A Nanobody for the Helix and Strand Face of ThiS

The target is the thiamine biosynthesis protein ThiS from a Poribacteria bacterium, and the binder is a nanobody. The two chains are numbered sequentially from their first residues.

Target sequence: MLDSLNHKVILVKKKNITISINGKKQEISGNIDLLQLIGSLGFDPTKPGVAVAVNCEVVPQKMWSETRINPDSEIEIIHAVQGG
Starting nanobody: EVQLVESGGGLVEAGGSLRLSCVASGLTLNNLIMAWFRQVPGQEREFVSHIRWSDGSTYYADSVKGRFTISRDNAKNAMYLQMNELKPDDTAVYYCAAIGTLVVDPRDPDNVNFWGQGTQVTVSS

Structure prediction before any mutation:
Amino acid sequence: MLDSLNHKVILVKKKNITISINGKKQEISGNIDLLQLIGSLGFDPTKPGVAVAVNCEVVPQKMWSETRINPDSEIEIIHAVQGG
Amino acid sequence: EVQLVESGGGLVEAGGSLRLSCVASGLTLNNLIMAWFRQVPGQEREFVSHIRWSDGSTYYADSVKGRFTISRDNAKNAMYLQMNELKPDDTAVYYCAAIGTLVVDPRDPDNVNFWGQGTQVTVSS
Repeated sequence: MLDSLNHKVILVKKKNITISINGKKQEISGNIDLLQLIGSLGFDPTKPGVAVAVNCEVVPQKMWSETRINPDSEIEIIHAVQGG
Repeated sequence: EVQLVESGGGLVEAGGSLRLSCVASGLTLNNLIMAWFRQVPGQEREFVSHIRWSDGSTYYADSVKGRFTISRDNAKNAMYLQMNELKPDDTAVYYCAAIGTLVVDPRDPDNVNFWGQGTQVTVSS
């Protein structure tokens, strides 16, 4: 008798995408903009000190909320180091 | 600069307890899942426990449930792992990890966005 196999596999339909962050691929929830992504990584998007490039093009902070994150995007997050 | 600094590791006899700490800087933790992973030389890093910072919800690997407790202190930007009833099999380097909240599976070490340097825990029999 197949007791543990009696459960139906439930297909969970999710809007997931794969992106690269600093060279490391991750699967994340899709349908997001760059501001949401940067905030989800623990950075404060209202403060200076972080530069972000999408597919090798720097995106100014004022444009983050208008920048859609597409599947296979390559995101580079560069810390502009402050001495304090 | 993002830093995760672990402390509290050491040598302990089987059945004993240790408390690990991880202090974070350069990150706003409320938007993160913070986690402990561990690694034995020659093996992949193994999920131990995580805590969603925003609401404090916790998850544990089956091998540590009932023995380990993860907790947080917002004022100190610190995460803790209370490890009780330690076994020789718990011997490993323990790593603090920060994981973005949009990540689909925070238990997969390949989805960790930031790692600490690790702290050694050795449990003698």

The site poses a mixed chemical problem. On the target, a strand running from K24 to S29 offers backbone groups that want hydrogen-bonding partners, and it carries charged side chains close to the greasy I28. Beside it lie I32 and a helix whose end, from Q36 to L41, mixes polar, small and greasy residues. The loop that follows, G42 to D44, adds little more than a glycine, an aromatic ring and an acid. A binder has to satisfy the strand's polar backbone while covering the oily patches next to it.

The starting nanobody divides this work between two loops. Its CDR3 lies along the target's strand, with backbone hydrogen bonds from L102, V104, P109, N111 and V112, while the side chains of L102 and V104 rest on greasy target residues. Its CDR1 covers the helix end and the loop after it through L27, T28, N31 and L32.

Every structure and every verdict below is computed; no laboratory measurement of affinity supports them, so they should be read as predictions. Each variant is built on the best design so far and compared with it.

1. The first variant combines N31Q in CDR1 with G100S and F114H in CDR3. In the starting design, the N31 side chain hydrogen-bonds to the backbone of the target's G39, G100 only grazes S40 and L41, and F114 lies against F43. With all the replacements in place, the modelled interface improves, and they are carried forward together. Q31 now rests on G39 and S40, S100 hydrogen-bonds to S40, and the H114 side chain reaches the backbone of L41 while still touching F43. Some contacts are lost elsewhere, including the backbone hydrogen bonds of T101 and P109. The new polar contacts around S40 and L41 probably outweigh those losses, but the shares of the three replacements cannot be separated.

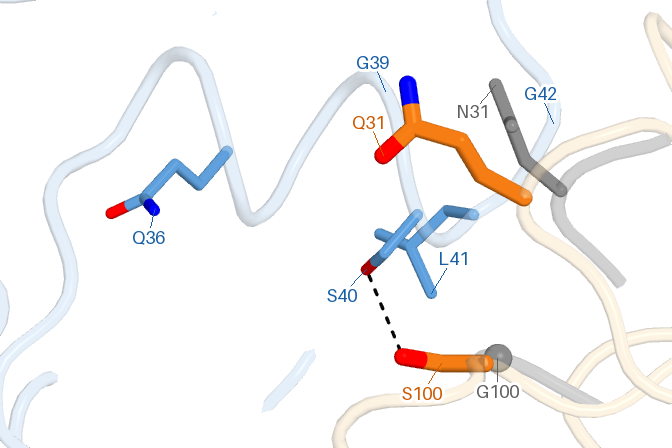
N31Q and G100S, with old side chains in gray, new ones in orange and the target's Q36, G39, S40, L41 and G42 in blue. The close-ups each come from a single predicted structure, whose polar contacts are dashed; some don't hold up in repeat predictions, and the text doesn't count them.

2. Next comes N113L, near the end of CDR3. N113 hydrogen-bonds to the target's Q26 and also touches L41, so it serves a polar and a greasy neighbor at once. The variant comes out behind in the prediction, and N113 stays. The model gives no reliable placement for L113, so its contacts cannot be read. A likely reason is that leucine, with no polar group in its side chain, cannot replace the hydrogen bond to Q26.

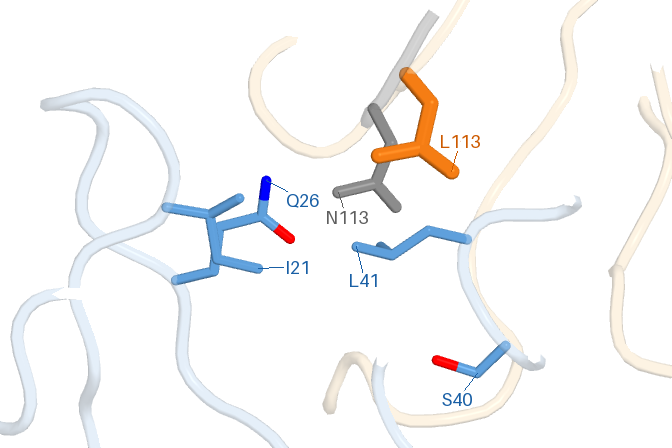
N113L beside the target's I21, Q26, S40 and L41.

3. L27A trims a CDR1 side chain that lies against the target's G42. Predicted binding is weaker, and L27 is kept. A27 makes only a slight contact with G42, which suggests that the smaller side chain leaves this edge of the interface poorly covered.

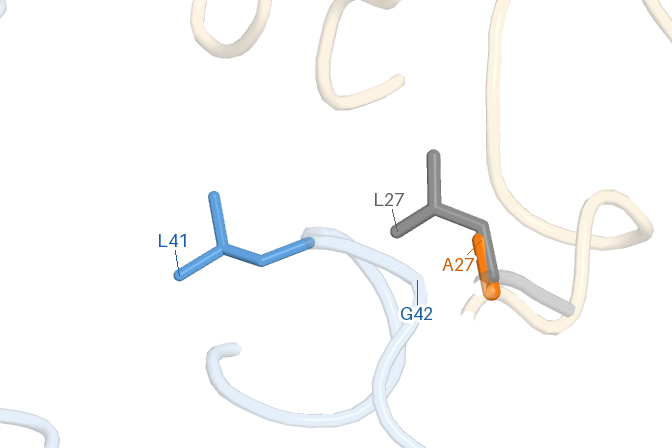
L27A beside the target's L41 and G42.

4. This variant changes CDR3 in three places: S100I, L102E and N111G. S100 hydrogen-bonds to the target's S40; L102 pairs with the backbone of S29 and nestles against I32, L37 and S40; N111 uses its backbone to hydrogen-bond to Q26. The set is predicted to diminish binding severely, and none of it is kept. The new residues have no dependable modelled position. Glutamate's negative charge is a poor match for the greasy I32 and L37, which may be part of the trouble, though the other replacements could contribute.

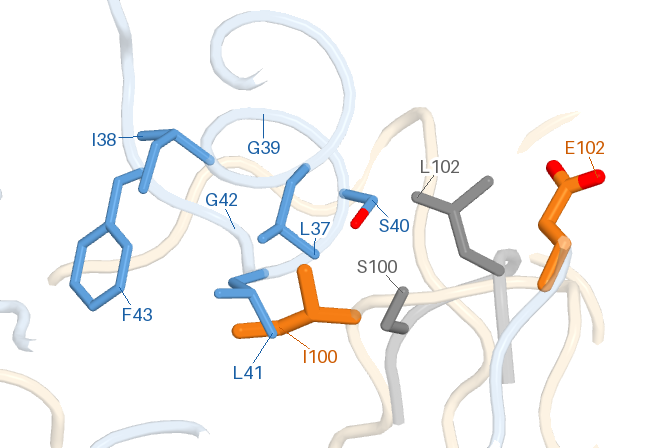
S100I and L102E, laid onto the earlier design's pose, with the target's L37, I38, G39, S40, L41, G42 and F43.

5. Here S100T, T101P, D110Y and H114N are made together. S100 and the H114 side chain hold the polar contacts with the target's S40 and the backbone of L41, H114 also touches F43, T101 makes a faint contact with S40, and D110 gives a backbone hydrogen bond to K24. The modelled interaction gets much weaker, and the best design so far is unchanged. No trustworthy pose shows where the new residues go. Proline restricts the backbone and may disturb the loop, but this set cannot show which replacement does the harm.

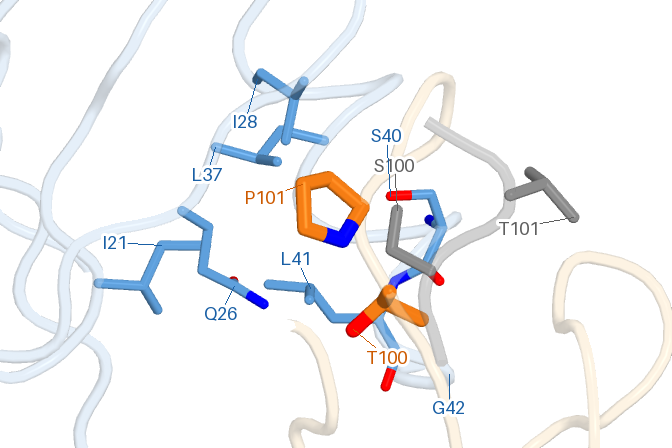
S100T and T101P, laid onto the earlier design's pose, with the target's I21, Q26, I28, L37, S40, L41 and G42.

6. L32M exchanges one greasy CDR1 side chain for another. L32 rests on the target's L41 and G42. The modelled interaction gets stronger, and M32 joins the best design so far. It keeps both contacts and adds S40, perhaps because methionine's longer, unbranched side chain can reach farther across the helix end.

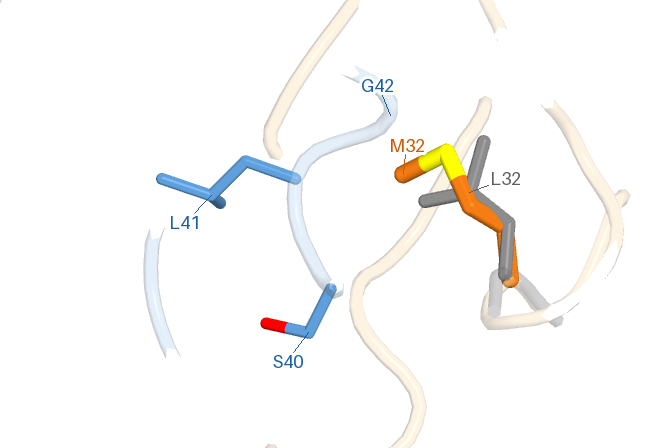
L32M beside the target's S40, L41 and G42.

7. G26L and T28G alter CDR1, and P109E alters CDR3. G26 skims the target's G42, T28 forms a backbone-to-backbone hydrogen bond with that same residue, and P109 lies at the margin of K24. Together they leave the modelled interface far worse, so all three are dropped. L26 and E109 gain nothing visible, while G28 loses its steady contact with the target. The missing hydrogen bond to G42 is a plausible cause, since glycine makes the loop more flexible, but the effects remain tangled.

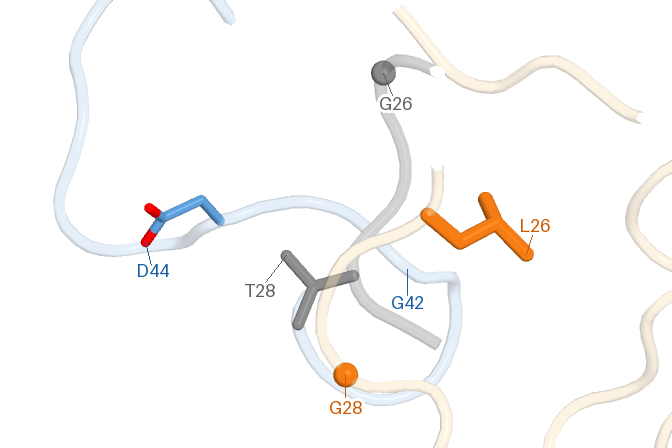
G26L and T28G beside the target's G42 and D44.

8. R107L replaces a charged CDR3 residue that has no steady contact with the target. The variant comes out ahead in the prediction, and L107 is carried forward. L107 does not touch the target steadily either, so the contacts leave this gain unexplained.

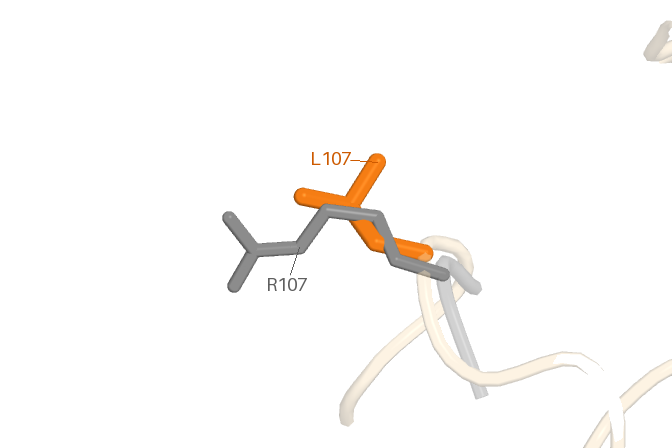
R107L, with no target residue close enough to be drawn.

9. T28H returns to the CDR1 position that pairs backbone to backbone with the target's G42. Predicted binding is essentially unchanged, and T28 remains. H28 keeps the same hydrogen bond, which fits the idea that the backbone matters more here than either of these side chains.

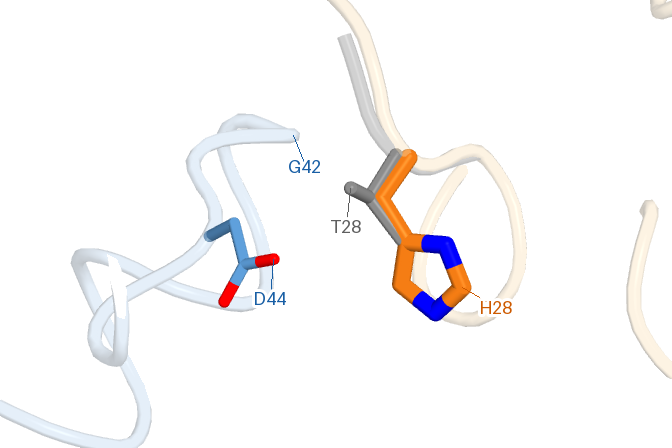
T28H beside the target's G42 and D44.

10. N111T tests a CDR3 residue whose backbone hydrogen-bonds to the target's Q26. The modelled interface deteriorates, and N111 is retained. T111 only brushes K24 and Q26, and the hydrogen bond is gone. Its loss probably accounts for the weaker prediction, even though it belongs to the backbone and not to the side chain that was exchanged.

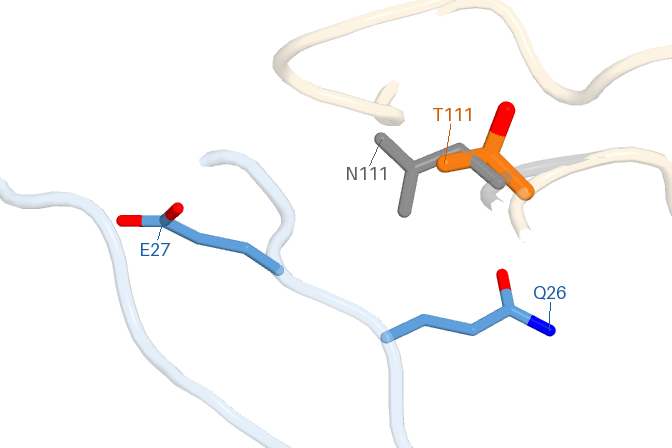
N111T beside the target's Q26 and E27.

11. G26L and L27K in CDR1 are joined by D110N and V112D in CDR3. G26 and L27 both meet the target's G42, L27 more firmly, while D110 and V112 each give a backbone hydrogen bond to K24. This variant falls far behind in the prediction, and its replacements are discarded. Its modelled contacts are too uncertain to interpret. Putting charge where L27 made a greasy contact may hurt, but no single replacement can be blamed.

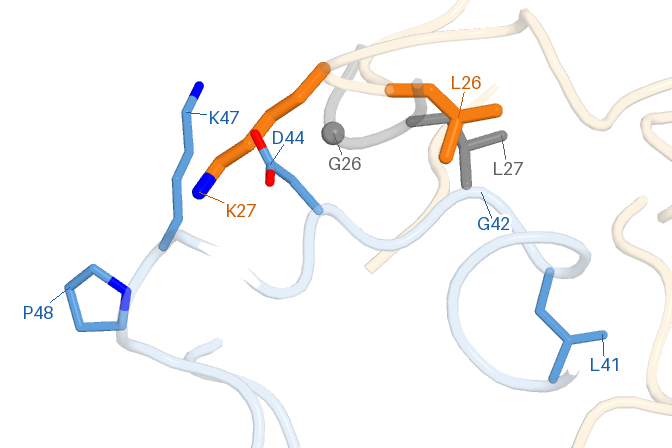
G26L and L27K, laid onto the earlier design's pose, with the target's L41, G42, D44, K47 and P48.

12. L102D stands alone. L102 joins its backbone to that of the target's S29 and sets its side chain against I32, L37 and S40. The replacement is predicted to diminish binding drastically, and L102 stays. D102 has no confident placement, but a negative charge is ill suited to the greasy surface of I32 and L37. Because nothing else changes, the loss belongs to this replacement.

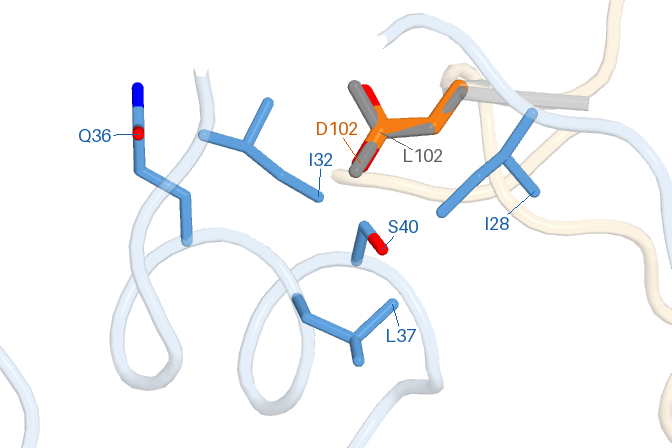
L102D, laid onto the earlier design's pose, with the target's I28, I32, Q36, L37 and S40.

13. L102W puts a large aromatic side chain at the same position, where leucine meets I32, L37 and S40 and pairs with S29. The prediction puts the variant level with the best design so far, which keeps L102. W102 preserves the backbone pairing and the contact with I32 but gives up those with L37 and S40. A large, mostly greasy ring seems tolerable here, without a clear advantage over leucine.

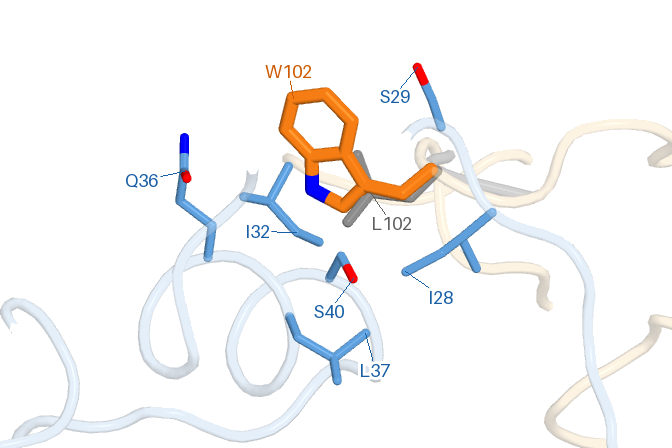
L102W beside the target's I28, S29, I32, Q36, L37 and S40.

14. T101P, V103P and N111S all fall in CDR3. T101 lightly touches the target's S40, V103 makes minor contacts with Q26, E27 and I28, and N111 supplies the backbone hydrogen bond to Q26. Predicted binding is far weaker, and the set is rejected. The new side chains cannot be placed with confidence. The prolines may upset a loop that relies on backbone pairing, though N111S could also contribute.

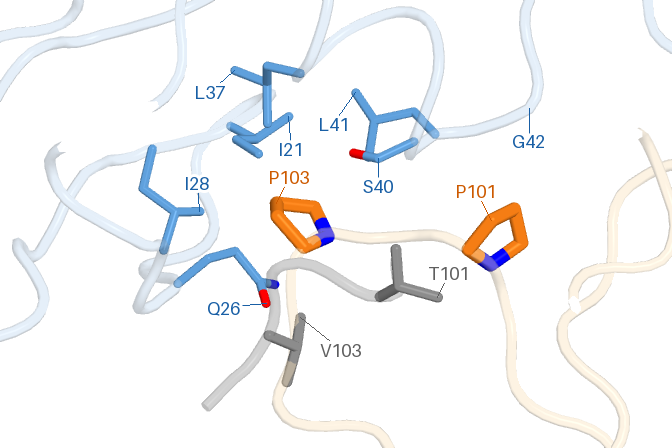
T101P and V103P beside the target's I21, Q26, I28, L37, S40, L41 and G42.

15. L27R and T28H in CDR1 are combined with N111R in CDR3. L27 covers the target's G42, T28 pairs with the backbone of G42, and N111 pairs through its own backbone with Q26. The modelled interface deteriorates sharply, and the earlier residues remain. The model offers no secure contacts for the new ones. T28H alone was neutral, so suspicion falls on the bulky, charged arginines, separately or together.

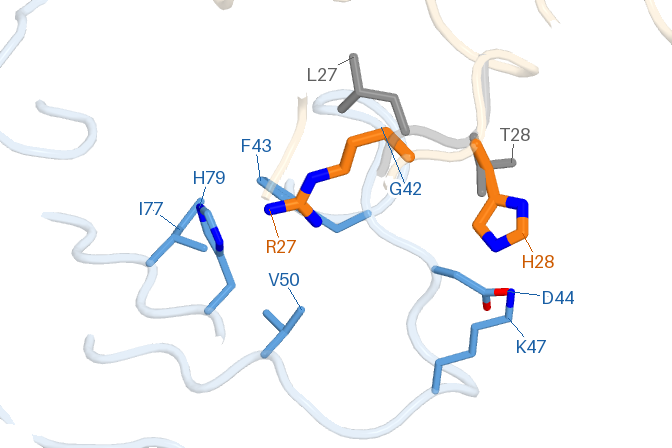
L27R and T28H, laid onto the earlier design's pose, with the target's G42, F43, D44, K47, V50, I77 and H79.

16. T28N and Q31N in CDR1 accompany S100P and V104R in CDR3; Q31N restores the starting residue. T28 pairs with the target's G42, Q31 rests on G39 and S40, S100 hydrogen-bonds to S40, and V104 touches N16, E27 and I28 while pairing with the backbone of E27. The variant is predicted to bind far more weakly, and nothing from it is kept. Its contacts are unresolved. Proline has no hydroxyl with which to replace serine's hydrogen bond to S40, one possible cause among several.

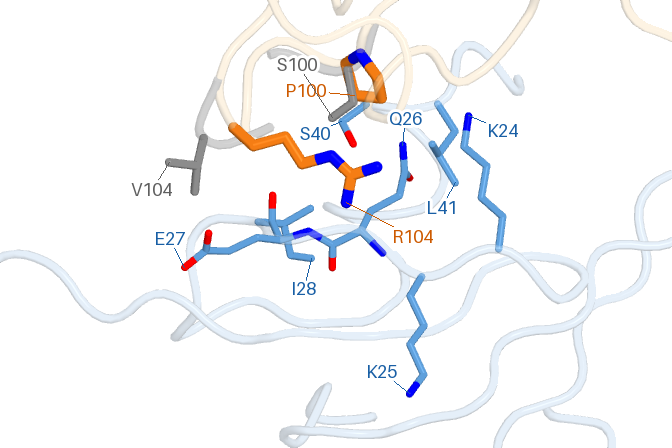
S100P and V104R, laid onto the earlier design's pose, with the target's K24, K25, Q26, E27, I28, S40 and L41.

17. T28I in CDR1 is made with T101S, L102Y and V104I in CDR3. T28 pairs with the target's G42, T101 barely meets S40, L102 pairs with S29 and covers I32, L37 and S40, and V104 pairs with E27 while touching N16, E27 and I28. The set is predicted to boost binding, and all four replacements are carried forward. I28 keeps its hydrogen bond and adds a contact with D44; Y102 keeps its pairing and trades L37 for Q36; S101 and I104 preserve the earlier contacts. The larger side chains at 28 and 102 may cover the target better, but the gain belongs to the set.

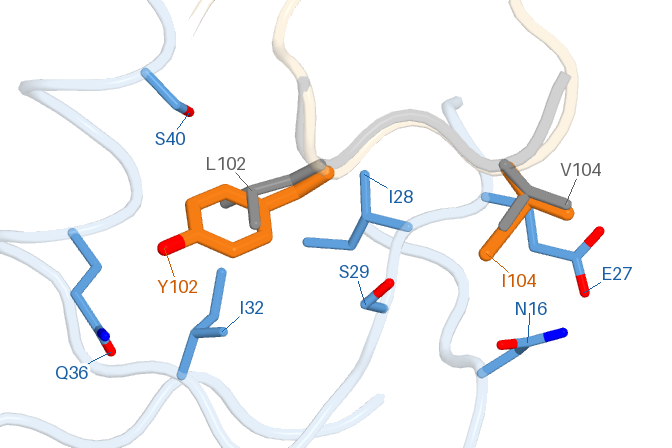
L102Y and V104I beside the target's N16, E27, I28, S29, I32, Q36 and S40.

This last variant is the overall best, and its predicted binding is far stronger than that of the starting nanobody.

Final nanobody: EVQLVESGGGLVEAGGSLRLSCVASGLILNQMIMAWFRQVPGQEREFVSHIRWSDGSTYYADSVKGRFTISRDNAKNAMYLQMNELKPDDTAVYYCAAISSYVIDPLDPDNVNHWGQGTQVTVSS

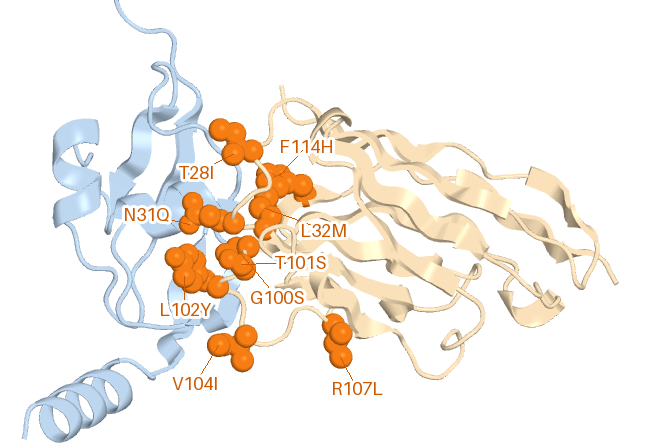
The whole final complex, with the target in pale blue, the binder in pale orange and the side chains that differ from the start as orange spheres.

What this target wants from a binder, as far as the predictions show, is a CDR3 that pairs with its strand and a CDR1 that covers its helix end. The CDR3 backbone carries much of the interface, through 102, 104, 110, 111 and 112. Asparagine is favored at 111: threonine alone weakens the prediction, and glycine, serine and arginine appear only in sets that fare far worse. Prolines at 101 and 103 also appear only in such sets, so they are best avoided, though their own effect is not isolated.

Position 102 needs a sizeable, largely greasy or aromatic side chain. Leucine and tryptophan perform alike, tyrosine belongs to a successful set, and aspartate alone is severely damaging. At 104, valine or isoleucine suits the contact with I28, while arginine occurs only in a failing combination. The predictions favor asparagine at 113, and serine at 100 and histidine at 114 for their polar contacts, although these last two arrived together with Q31.

In CDR1, leucine at 27 is better than alanine, and charged replacements there are suspect but untested alone. Methionine is preferred over leucine at 32. Position 28 should keep its backbone hydrogen bond to G42; histidine is neutral, and isoleucine is promising within its set. Leucine at 107 is also favored, for reasons the contacts do not reveal.